Engineer: The target is an HTH merR-type domain-containing protein from Bacillota.

Target sequence: MESSSKDPVFSISVAARLVGTSIRVLRYYEEMGLITPYRTDGNTRLYSDHNIKKLKLVFLLQKEKEVNLSGIKIILGIIADQKMTDGKVKELLLKF

Starting nanobody: EVQLVESGGGLVQAGGSLRLSCVASGIGANLNHMAWYRQPPGNERDWVATIIRDETDYADSVKGRFTVSRDNAKNTLYLQMNSLEPEDTATYYCWDIERAIWGQGTLVTVSS

Backbone model:
């Protein structure tokens, strides 16, 4: 019955399509430490709904708030350290 | 600060070609992590192409027709657009992925 948003179900190509970007950008984001997809025993990347939401937040910060990747890494770190909900994050972004 | 300025847009007939340029300027400017986006009239910006270091990738709708390249000596990113279709009509933007900087855009209109 319960479906977890952390279940890794999407291939990199599907994830790129859902976010509206290229596979190479997703690999670059992983290289930069912005996202850590699940790796199968065969070393295939799989993305969860949680990963997709995080990627969409990264793109929102980049495209609409014009935050560079170094700034995004800091923001994501703060969000994780403070255990902020998606709603709290969106509330704060409306102020800026 | 780094600035991006696109040029080379204009009116072209279907089947034609255009080459867009994006010149980067300012201290620290480089073209290592770049993308092209386009915004059709009345629509959102859509991803077109990416160049990250020397690796390129293209949206399915432009693959085989568009080519991204750069000339580091001129600090210029290029988008060569061939076999243009009316659906390619849009304002084209270059995007610095790492710095999150947009250019001002250049309009491409493809007439049938």
């Amino acid at each position: 019955m319960e479906s977890s948003s952390k279940d890794p179900v999407f291939s990199i190509s599907v994830a790129a399509r859902l976010v509206g970007t290229s596979i190479r950008v997703l690999r670059y984001y992983e290289e930069m430490g912005l996202i850590t997809p699940y790796r199968t025993d065969g070393n295939t990347r799989l993305y969860s709904d949680h990963n997709i939401k995080k990627l969409k937040l990264v793109f929102l910060l980049q495209k609409e708030k014009e935050v560079n990747l170094s700034g995004i890494k800091i923001i994501l770190g703060i969000i994780a350290d403070q255990k902020m909900t998606d709603g709290k994050v969106k509330e704060l972004l409306l102020k800026f | 600060e780094v600035q991006l300025v696109e040029s080379g847009g204009g009116l072209v007939q279907a089947g034609g070609s255009l080459r867009l340029s994006c010149v980067a300027s300012g201290i620290g400017a480089n073209l290592n992590h770049m993308a092209w986006y386009r915004q059709p009239p009345g629509n959102e910006r859509d991803w077109v192409a990416t160049i990250i270091r020397d690796e390129t990738d293209y949206a399915d709708s432009v693959k085989g027709r568009f080519t991204v390249s750069r000339d580091n000596a001129k600090n210029t990113l290029y988008l060569q657009m061939n076999s243009l279709e009316p659906e390619d009509t849009a304002t084209y933007y270059c995007w610095d992925i790492e710095r999150a900087i947009w250019g001002q855009g250049t309009l491409v209109t493809v007439s049938s």

Analyst: All structures and binding outcomes here are computed, not measured.

Engineer: The first trial is A100N, in the nanobody's CDR3, numbering sequentially along each chain. How does it compare with the starting design?

Analyst: Predicted affinity is about the same, so the start remains the baseline. A100 rests against the target's Q62 and E66. Asparagine lies against Q62 and V67 and hydrogen-bonds to their backbones. Nearby, the binder's I97 gains contact with the target's Y29 but loses its backbone hydrogen bond to Q62. The gains and losses may simply cancel.

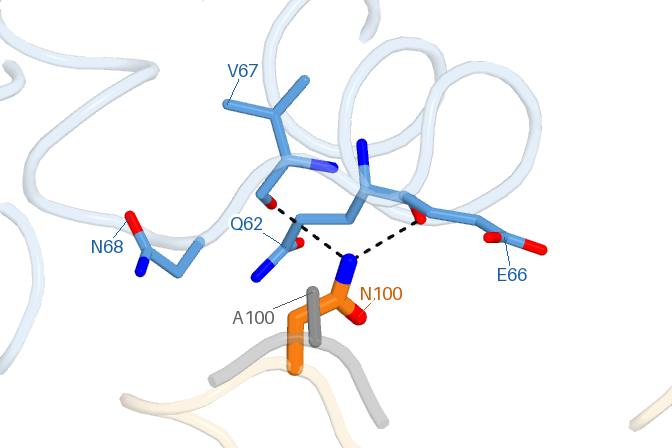
A100N beside target residues Q62, E66, V67 and N68, with the old side chain in gray, the new one in orange and the target's residues in blue. Throughout, dashed lines are the polar contacts of just the one model drawn; the text goes by what most predictions agree on, which may be fewer bonds.

Engineer: What about E98D, also in CDR3?

Analyst: It is predicted to strengthen binding, and it becomes the baseline. E98 makes a backbone-to-backbone hydrogen bond with the target's L69. Aspartate keeps that and adds a hydrogen bond to the target's Y28. Elsewhere on the binder, H33 in CDR1 now hydrogen-bonds to Y28 too, and framework residue Y37 to the target's K63. The charge is unchanged, so the likely benefit is geometric: a side chain one carbon shorter puts its carboxylate where the tyrosine can meet it.

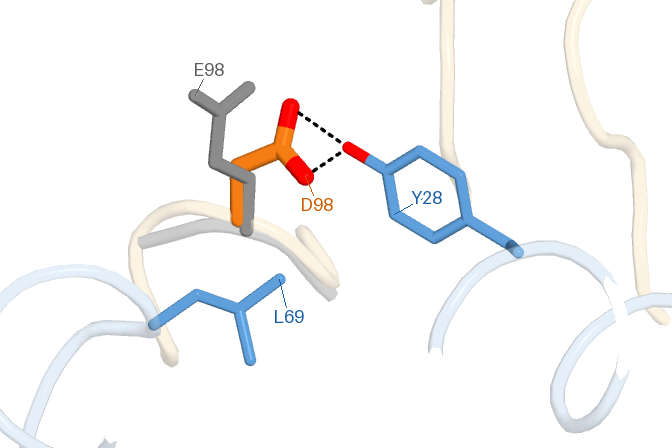
E98D with the target's Y28 and L69.

Engineer: How does D57S, in CDR2, fare?

Analyst: It scores far below the baseline. D57 sits against the target's S22 and R24 and hydrogen-bonds to the backbone of I23. With serine, the nanobody cannot be placed reliably on the target, so there are no new contacts to interpret. Serine is shorter and uncharged, and this spot beside an arginine may need the reach or the charge of a carboxylate.

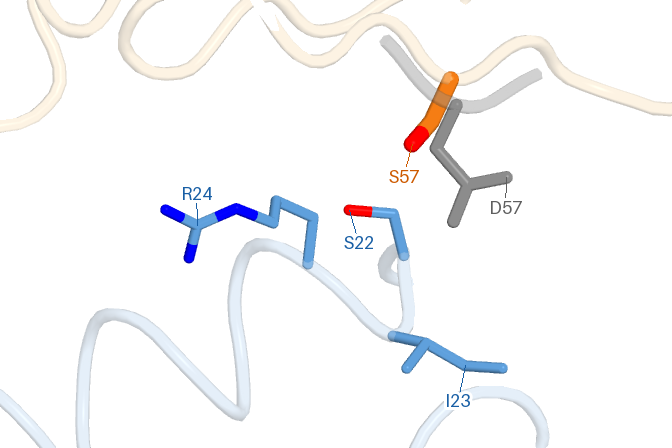
D57S with the target's S22, I23 and R24.

Engineer: And R53N, in the same loop?

Analyst: That variant is expected to be a weaker binder. R53 forms a salt bridge with the target's E31, while asparagine makes no lasting contact with the target. It is still polar, but it has neither arginine's length nor its positive charge, so losing the ion pair is the likely cost.

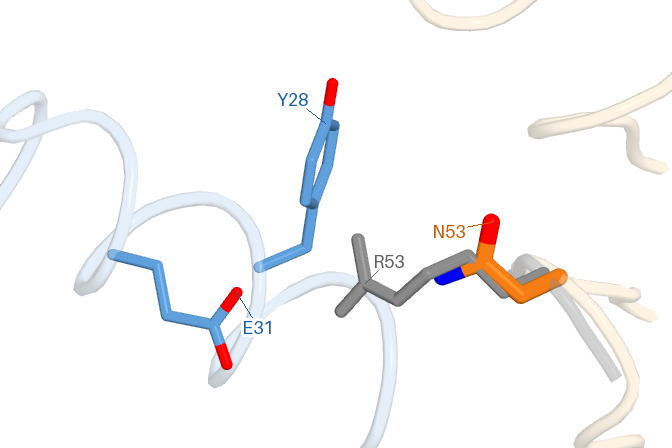
R53N with the target's Y28 and E31.

Engineer: E55Q swaps a CDR2 acid for its amide. What happens?

Analyst: Predicted affinity is much lower. In the baseline, E55 lies along the target's R24 and forms a salt bridge with it. The glutamine variant has no dependable binding arrangement. Because the two side chains are nearly the same size and shape, the comparison points to the negative charge as what matters near R24.

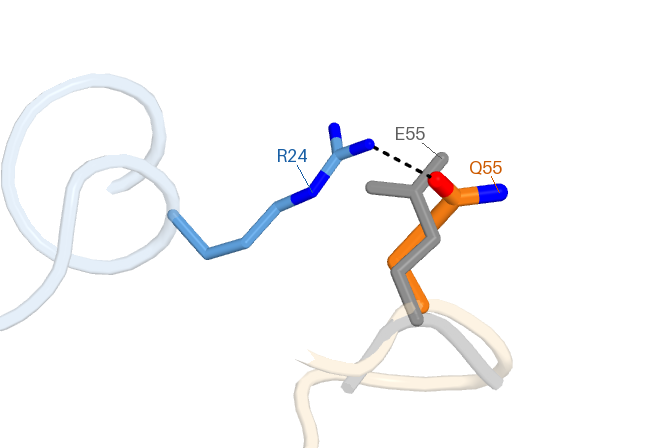
E55Q with the target's R24.

Engineer: What does D98R do in CDR3?

Analyst: It underperforms badly in silico. D98 hydrogen-bonds to the target's Y28 and, through its backbone, to L69. With arginine, the modelled complex is too uncertain to show what replaces those bonds. The change reverses the charge and adds considerable length, and either could upset a site where a short acid fits.

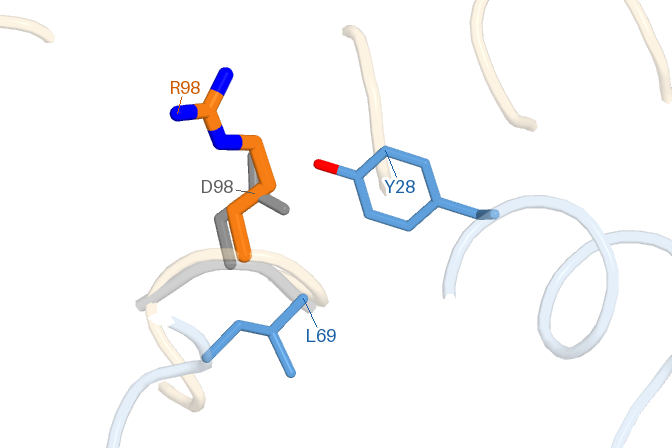
D98R with the target's Y28 and L69.

Engineer: Back in CDR2, how does D57E compare?

Analyst: It scores level with the baseline, so D57 stays. Glutamate keeps aspartate's contacts with the target's S22 and R24 and its hydrogen bond to the I23 backbone. It also lies against I23, hydrogen-bonds to the R24 backbone and forms a salt bridge with R24. These additions bring no net gain, and the contacts don't explain why. Set beside serine, though, the result suggests that this position needs an acid and tolerates either length.

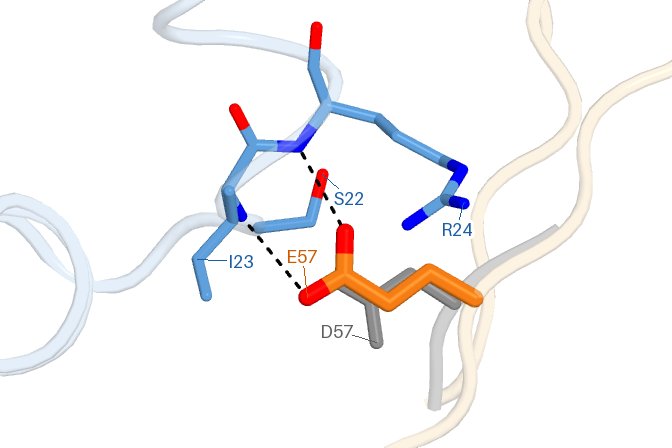
D57E with the target's S22, I23 and R24.

Engineer: What is the outcome of A100L, in CDR3?

Analyst: Leucine is predicted to weaken binding sharply. Alanine fits against the target's Q62 and E66, whereas the leucine variant finds no convincing placement. Asparagine is of similar size and is tolerated, so bulk alone is an unlikely explanation. Leucine may intrude on a polar patch without offering the backbone groups there any hydrogen bonds.

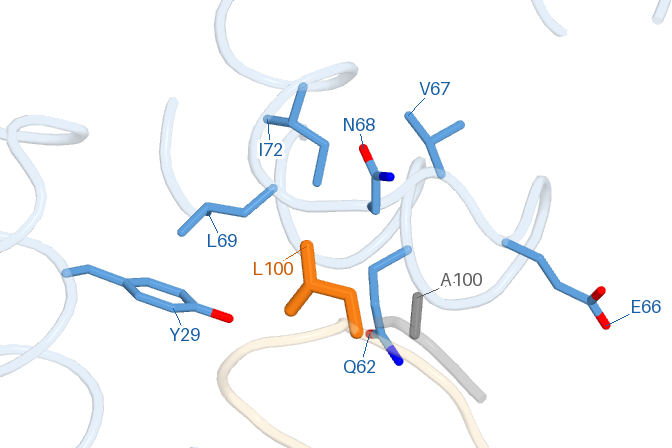
A100L with target residues including Q62, E66, V67 and L69.

Engineer: And leucine two positions earlier, D98L?

Analyst: That scores far below the baseline. How this variant would sit on the target is unclear, so the fate of the backbone bond to the target's L69 is unknown. Leucine branches at the same carbon as aspartate, but its methyl groups cannot hydrogen-bond to the target's Y28. A roughly similar shape seems insufficient without the carboxylate.

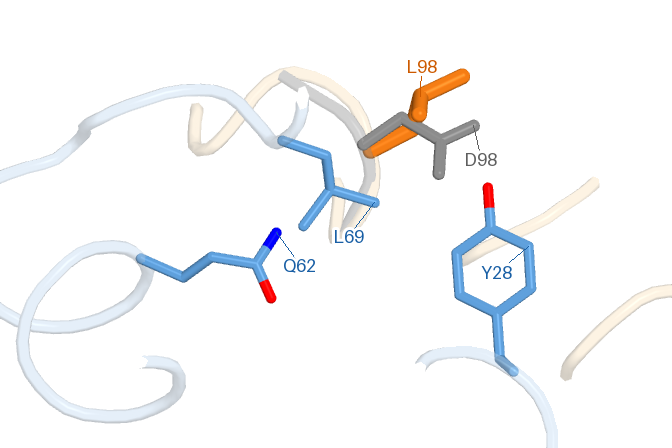
D98L with the target's Y28, Q62 and L69.

Engineer: T56P puts a proline into CDR2. What follows?

Analyst: Predicted affinity is essentially unchanged, and the baseline keeps threonine. T56 hydrogen-bonds to the target's R24 through its backbone, and proline does the same. Proline has no backbone NH to donate, but its carbonyl can still accept a hydrogen bond. A contact made by the main chain can survive a very different side chain, provided the loop accommodates it.

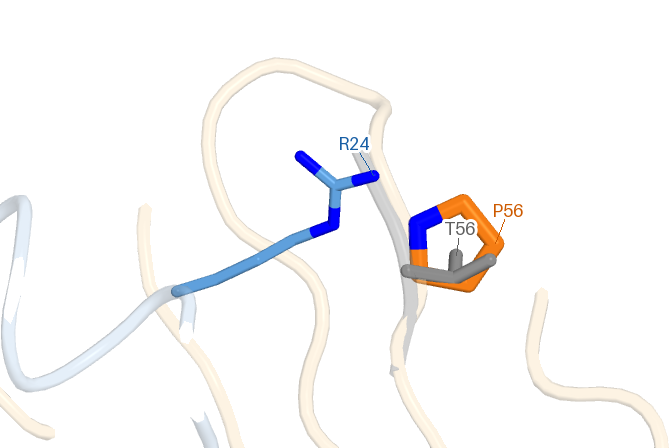
T56P with the target's R24.

Engineer: How about D98W in CDR3?

Analyst: The variant is expected to be a far weaker binder. Aspartate's bonds to the target's Y28 and L69 give way to a complex too uncertain to read. An aromatic ring can stack with a tyrosine in principle, but nothing here supports that. Arginine, leucine and tryptophan all remove the acid and add bulk, which suggests that the site favors a compact carboxylate.

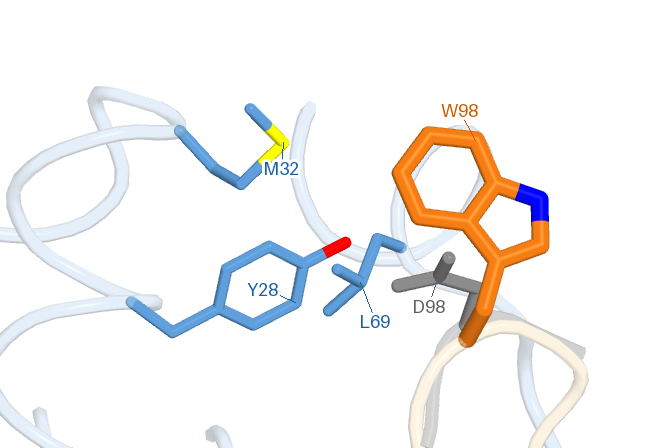
D98W with the target's Y28, M32 and L69.

Engineer: What does the same residue do at position 100, as A100W?

Analyst: It underperforms the baseline by a wide margin in silico. Alanine meets the target's Q62 and E66 with just a methyl group, and no trustworthy arrangement emerges with an indole in its place. Crowding is a plausible cause. Together with leucine, this argues against large hydrophobic side chains here.

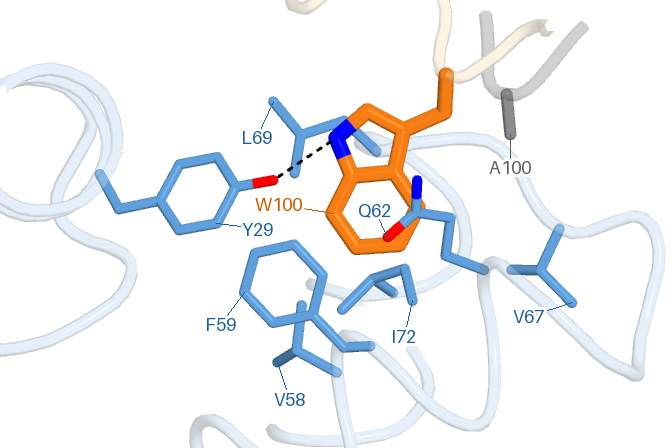
A100W with target residues including Y29, F59, Q62, V67 and L69.

Engineer: What comes of R53L, in CDR2?

Analyst: Predicted affinity falls steeply. The salt bridge to the target's E31 disappears, and leucine keeps no consistent contact of its own. The losses also spread: the binder's D57 no longer rests against the target's R24, and the binder's Y37 loses its hydrogen bond to the target's K63. R53 may therefore help hold the whole nanobody in position, and a nonpolar residue seems to suit the neighborhood of E31 even less than asparagine does.

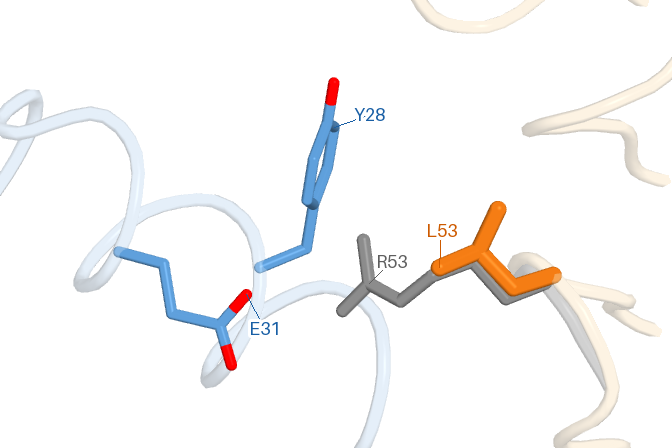
R53L with the target's Y28 and E31.

Engineer: And its isomer, R53I?

Analyst: It also scores far below the baseline, and this time the placement of the whole nanobody is in doubt. Isoleucine cannot reproduce arginine's salt bridge with the target's E31. Each replacement at this position is shorter and uncharged, and each loses ground, which fits a need for a long, positive side chain.

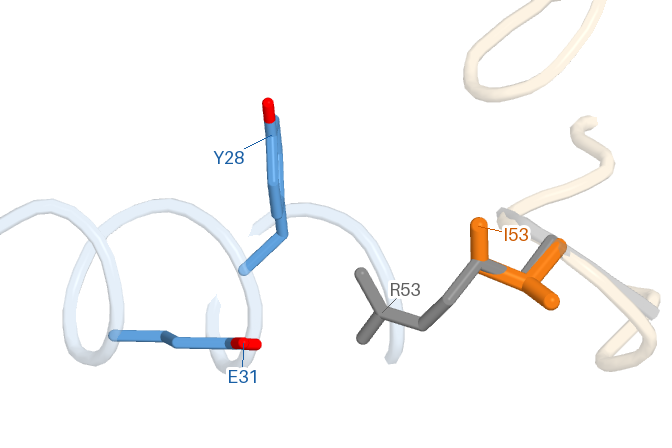
R53I laid onto the earlier design's pose, with the target's Y28 and E31.

Engineer: A100G removes a CDR3 side chain altogether. What is the effect?

Analyst: It is predicted to weaken binding. Where alanine sits firmly against the target's Q62 and E66, glycine only grazes those residues, along with V67 and N68. Framework residue W102 gains contact with the target's E66, but the binder's Y37 and W95 both lose touch with the target's K63, including Y37's hydrogen bond. The methyl group probably fills useful space, and glycine may also leave the loop more flexible.

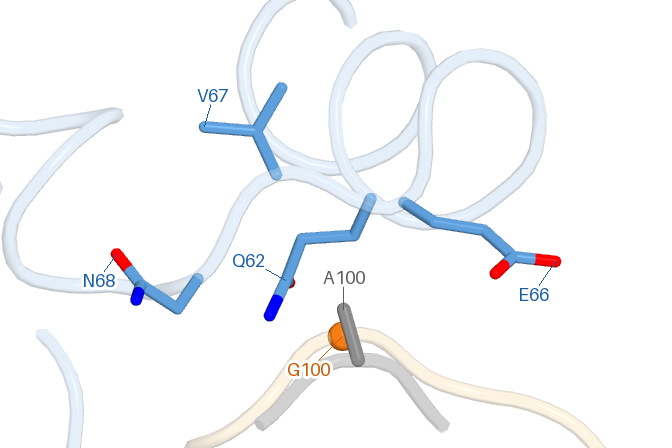
A100G with the target's Q62, E66, V67 and N68.

Engineer: How does A100S do?

Analyst: It outperforms the baseline in silico and is carried forward alongside E98D. Serine preserves alanine's contacts with the target's Q62 and E66, and adds hydrogen bonds to Q62 and to the backbone of V67. It appears to fill the space that glycine leaves empty while supplying a polar group with little extra bulk. Asparagine also makes hydrogen bonds here, but at the cost of a neighboring one, a trade that serine avoids.

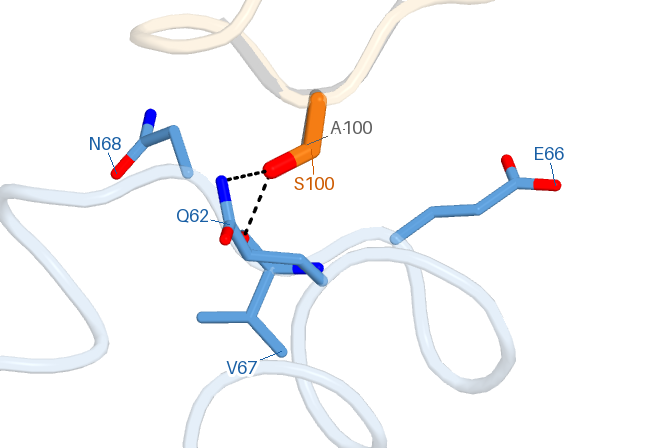
A100S with the target's Q62, E66, V67 and N68.

Engineer: With S100 in place, what does D57S do now?

Analyst: It scores far below the new baseline. D57 again lies against the target's S22 and R24 and bonds to the I23 backbone, and the serine variant again has no reliable placement. The gain in CDR3 does not make up for removing this CDR2 acid.

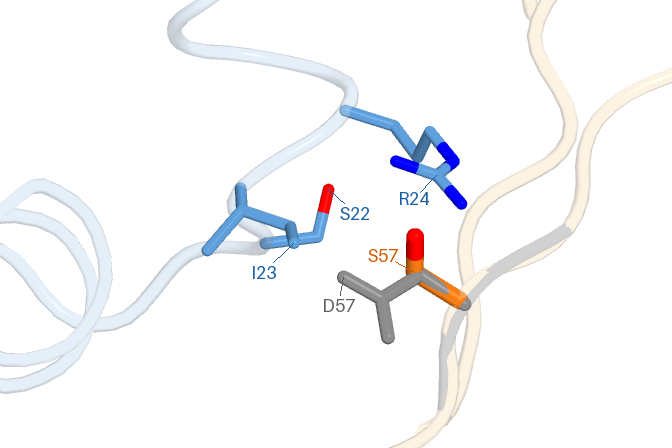
D57S laid onto the earlier design's pose, with the target's S22, I23 and R24.

Engineer: What about T50N, in CDR2?

Analyst: Predicted affinity is higher, and this becomes the baseline. Both threonine and asparagine hydrogen-bond to the target's S22 and touch V25, so the differences lie elsewhere. The binder's D57 gains a salt bridge with the target's R24 and gives up its bond to the I23 backbone, while the binder's E55 loses its salt bridge with R24. The binder's W102 also gains a hydrogen bond to the backbone of the target's K63. A small shift in how the nanobody sits may be responsible, but the contacts don't settle the cause.

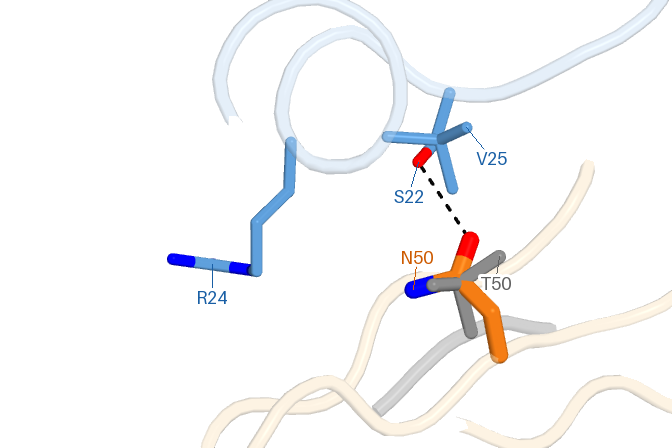
T50N with the target's S22, R24 and V25.

Engineer: Which design is best overall?

Analyst: T50N/E98D/A100S. It is expected to be a much stronger binder than the start, although confidence in its predicted interface is only moderate.

Final sequence: EVQLVESGGGLVQAGGSLRLSCVASGIGANLNHMAWYRQPPGNERDWVANIIRDETDYADSVKGRFTVSRDNAKNTLYLQMNSLEPEDTATYYCWDIDRSIWGQGTLVTVSS

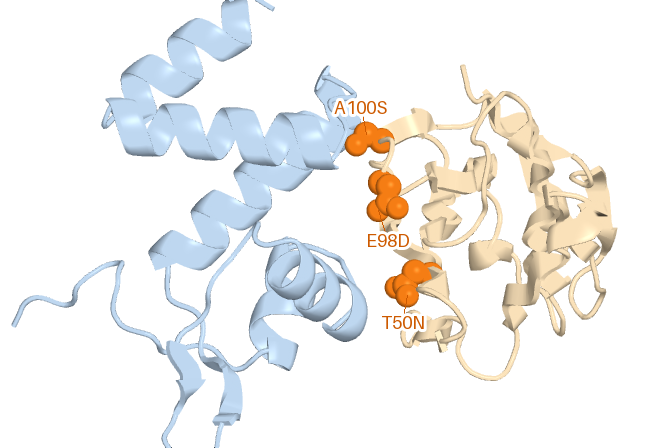
The whole final complex, with the target in pale blue, the binder in pale orange and the side chains that differ from the start as orange spheres.

Engineer: So what does this target want from a binder?

Analyst: In CDR2, the predictions favor complementary charges: arginine at binder position 53 for the target's E31, and acids at 55 and 57 near the target's R24. Either acid serves at 57. The evidence for E55 comes from before T50N, after which it touches R24 without a salt bridge. Asparagine is preferred to threonine at 50, facing the target's S22 and V25, while 56 contributes through its backbone and tolerates proline.

In CDR3, they favor short, polar side chains: aspartate at 98 for the target's Y28, and serine at 100 for the target's Q62 and V67 backbone. Around these, the binder's H33, W47, I52 and I97 meet the target's stretch from T21 to Y29, and its Y37, W95 and W102 meet the target's K63, though no trial changes those positions.

The predictions argue against removing the charges at binder positions 53, 55 and 57, putting arginine at 98, putting bulky hydrophobic residues at 98 or 100, and trimming 100 to glycine.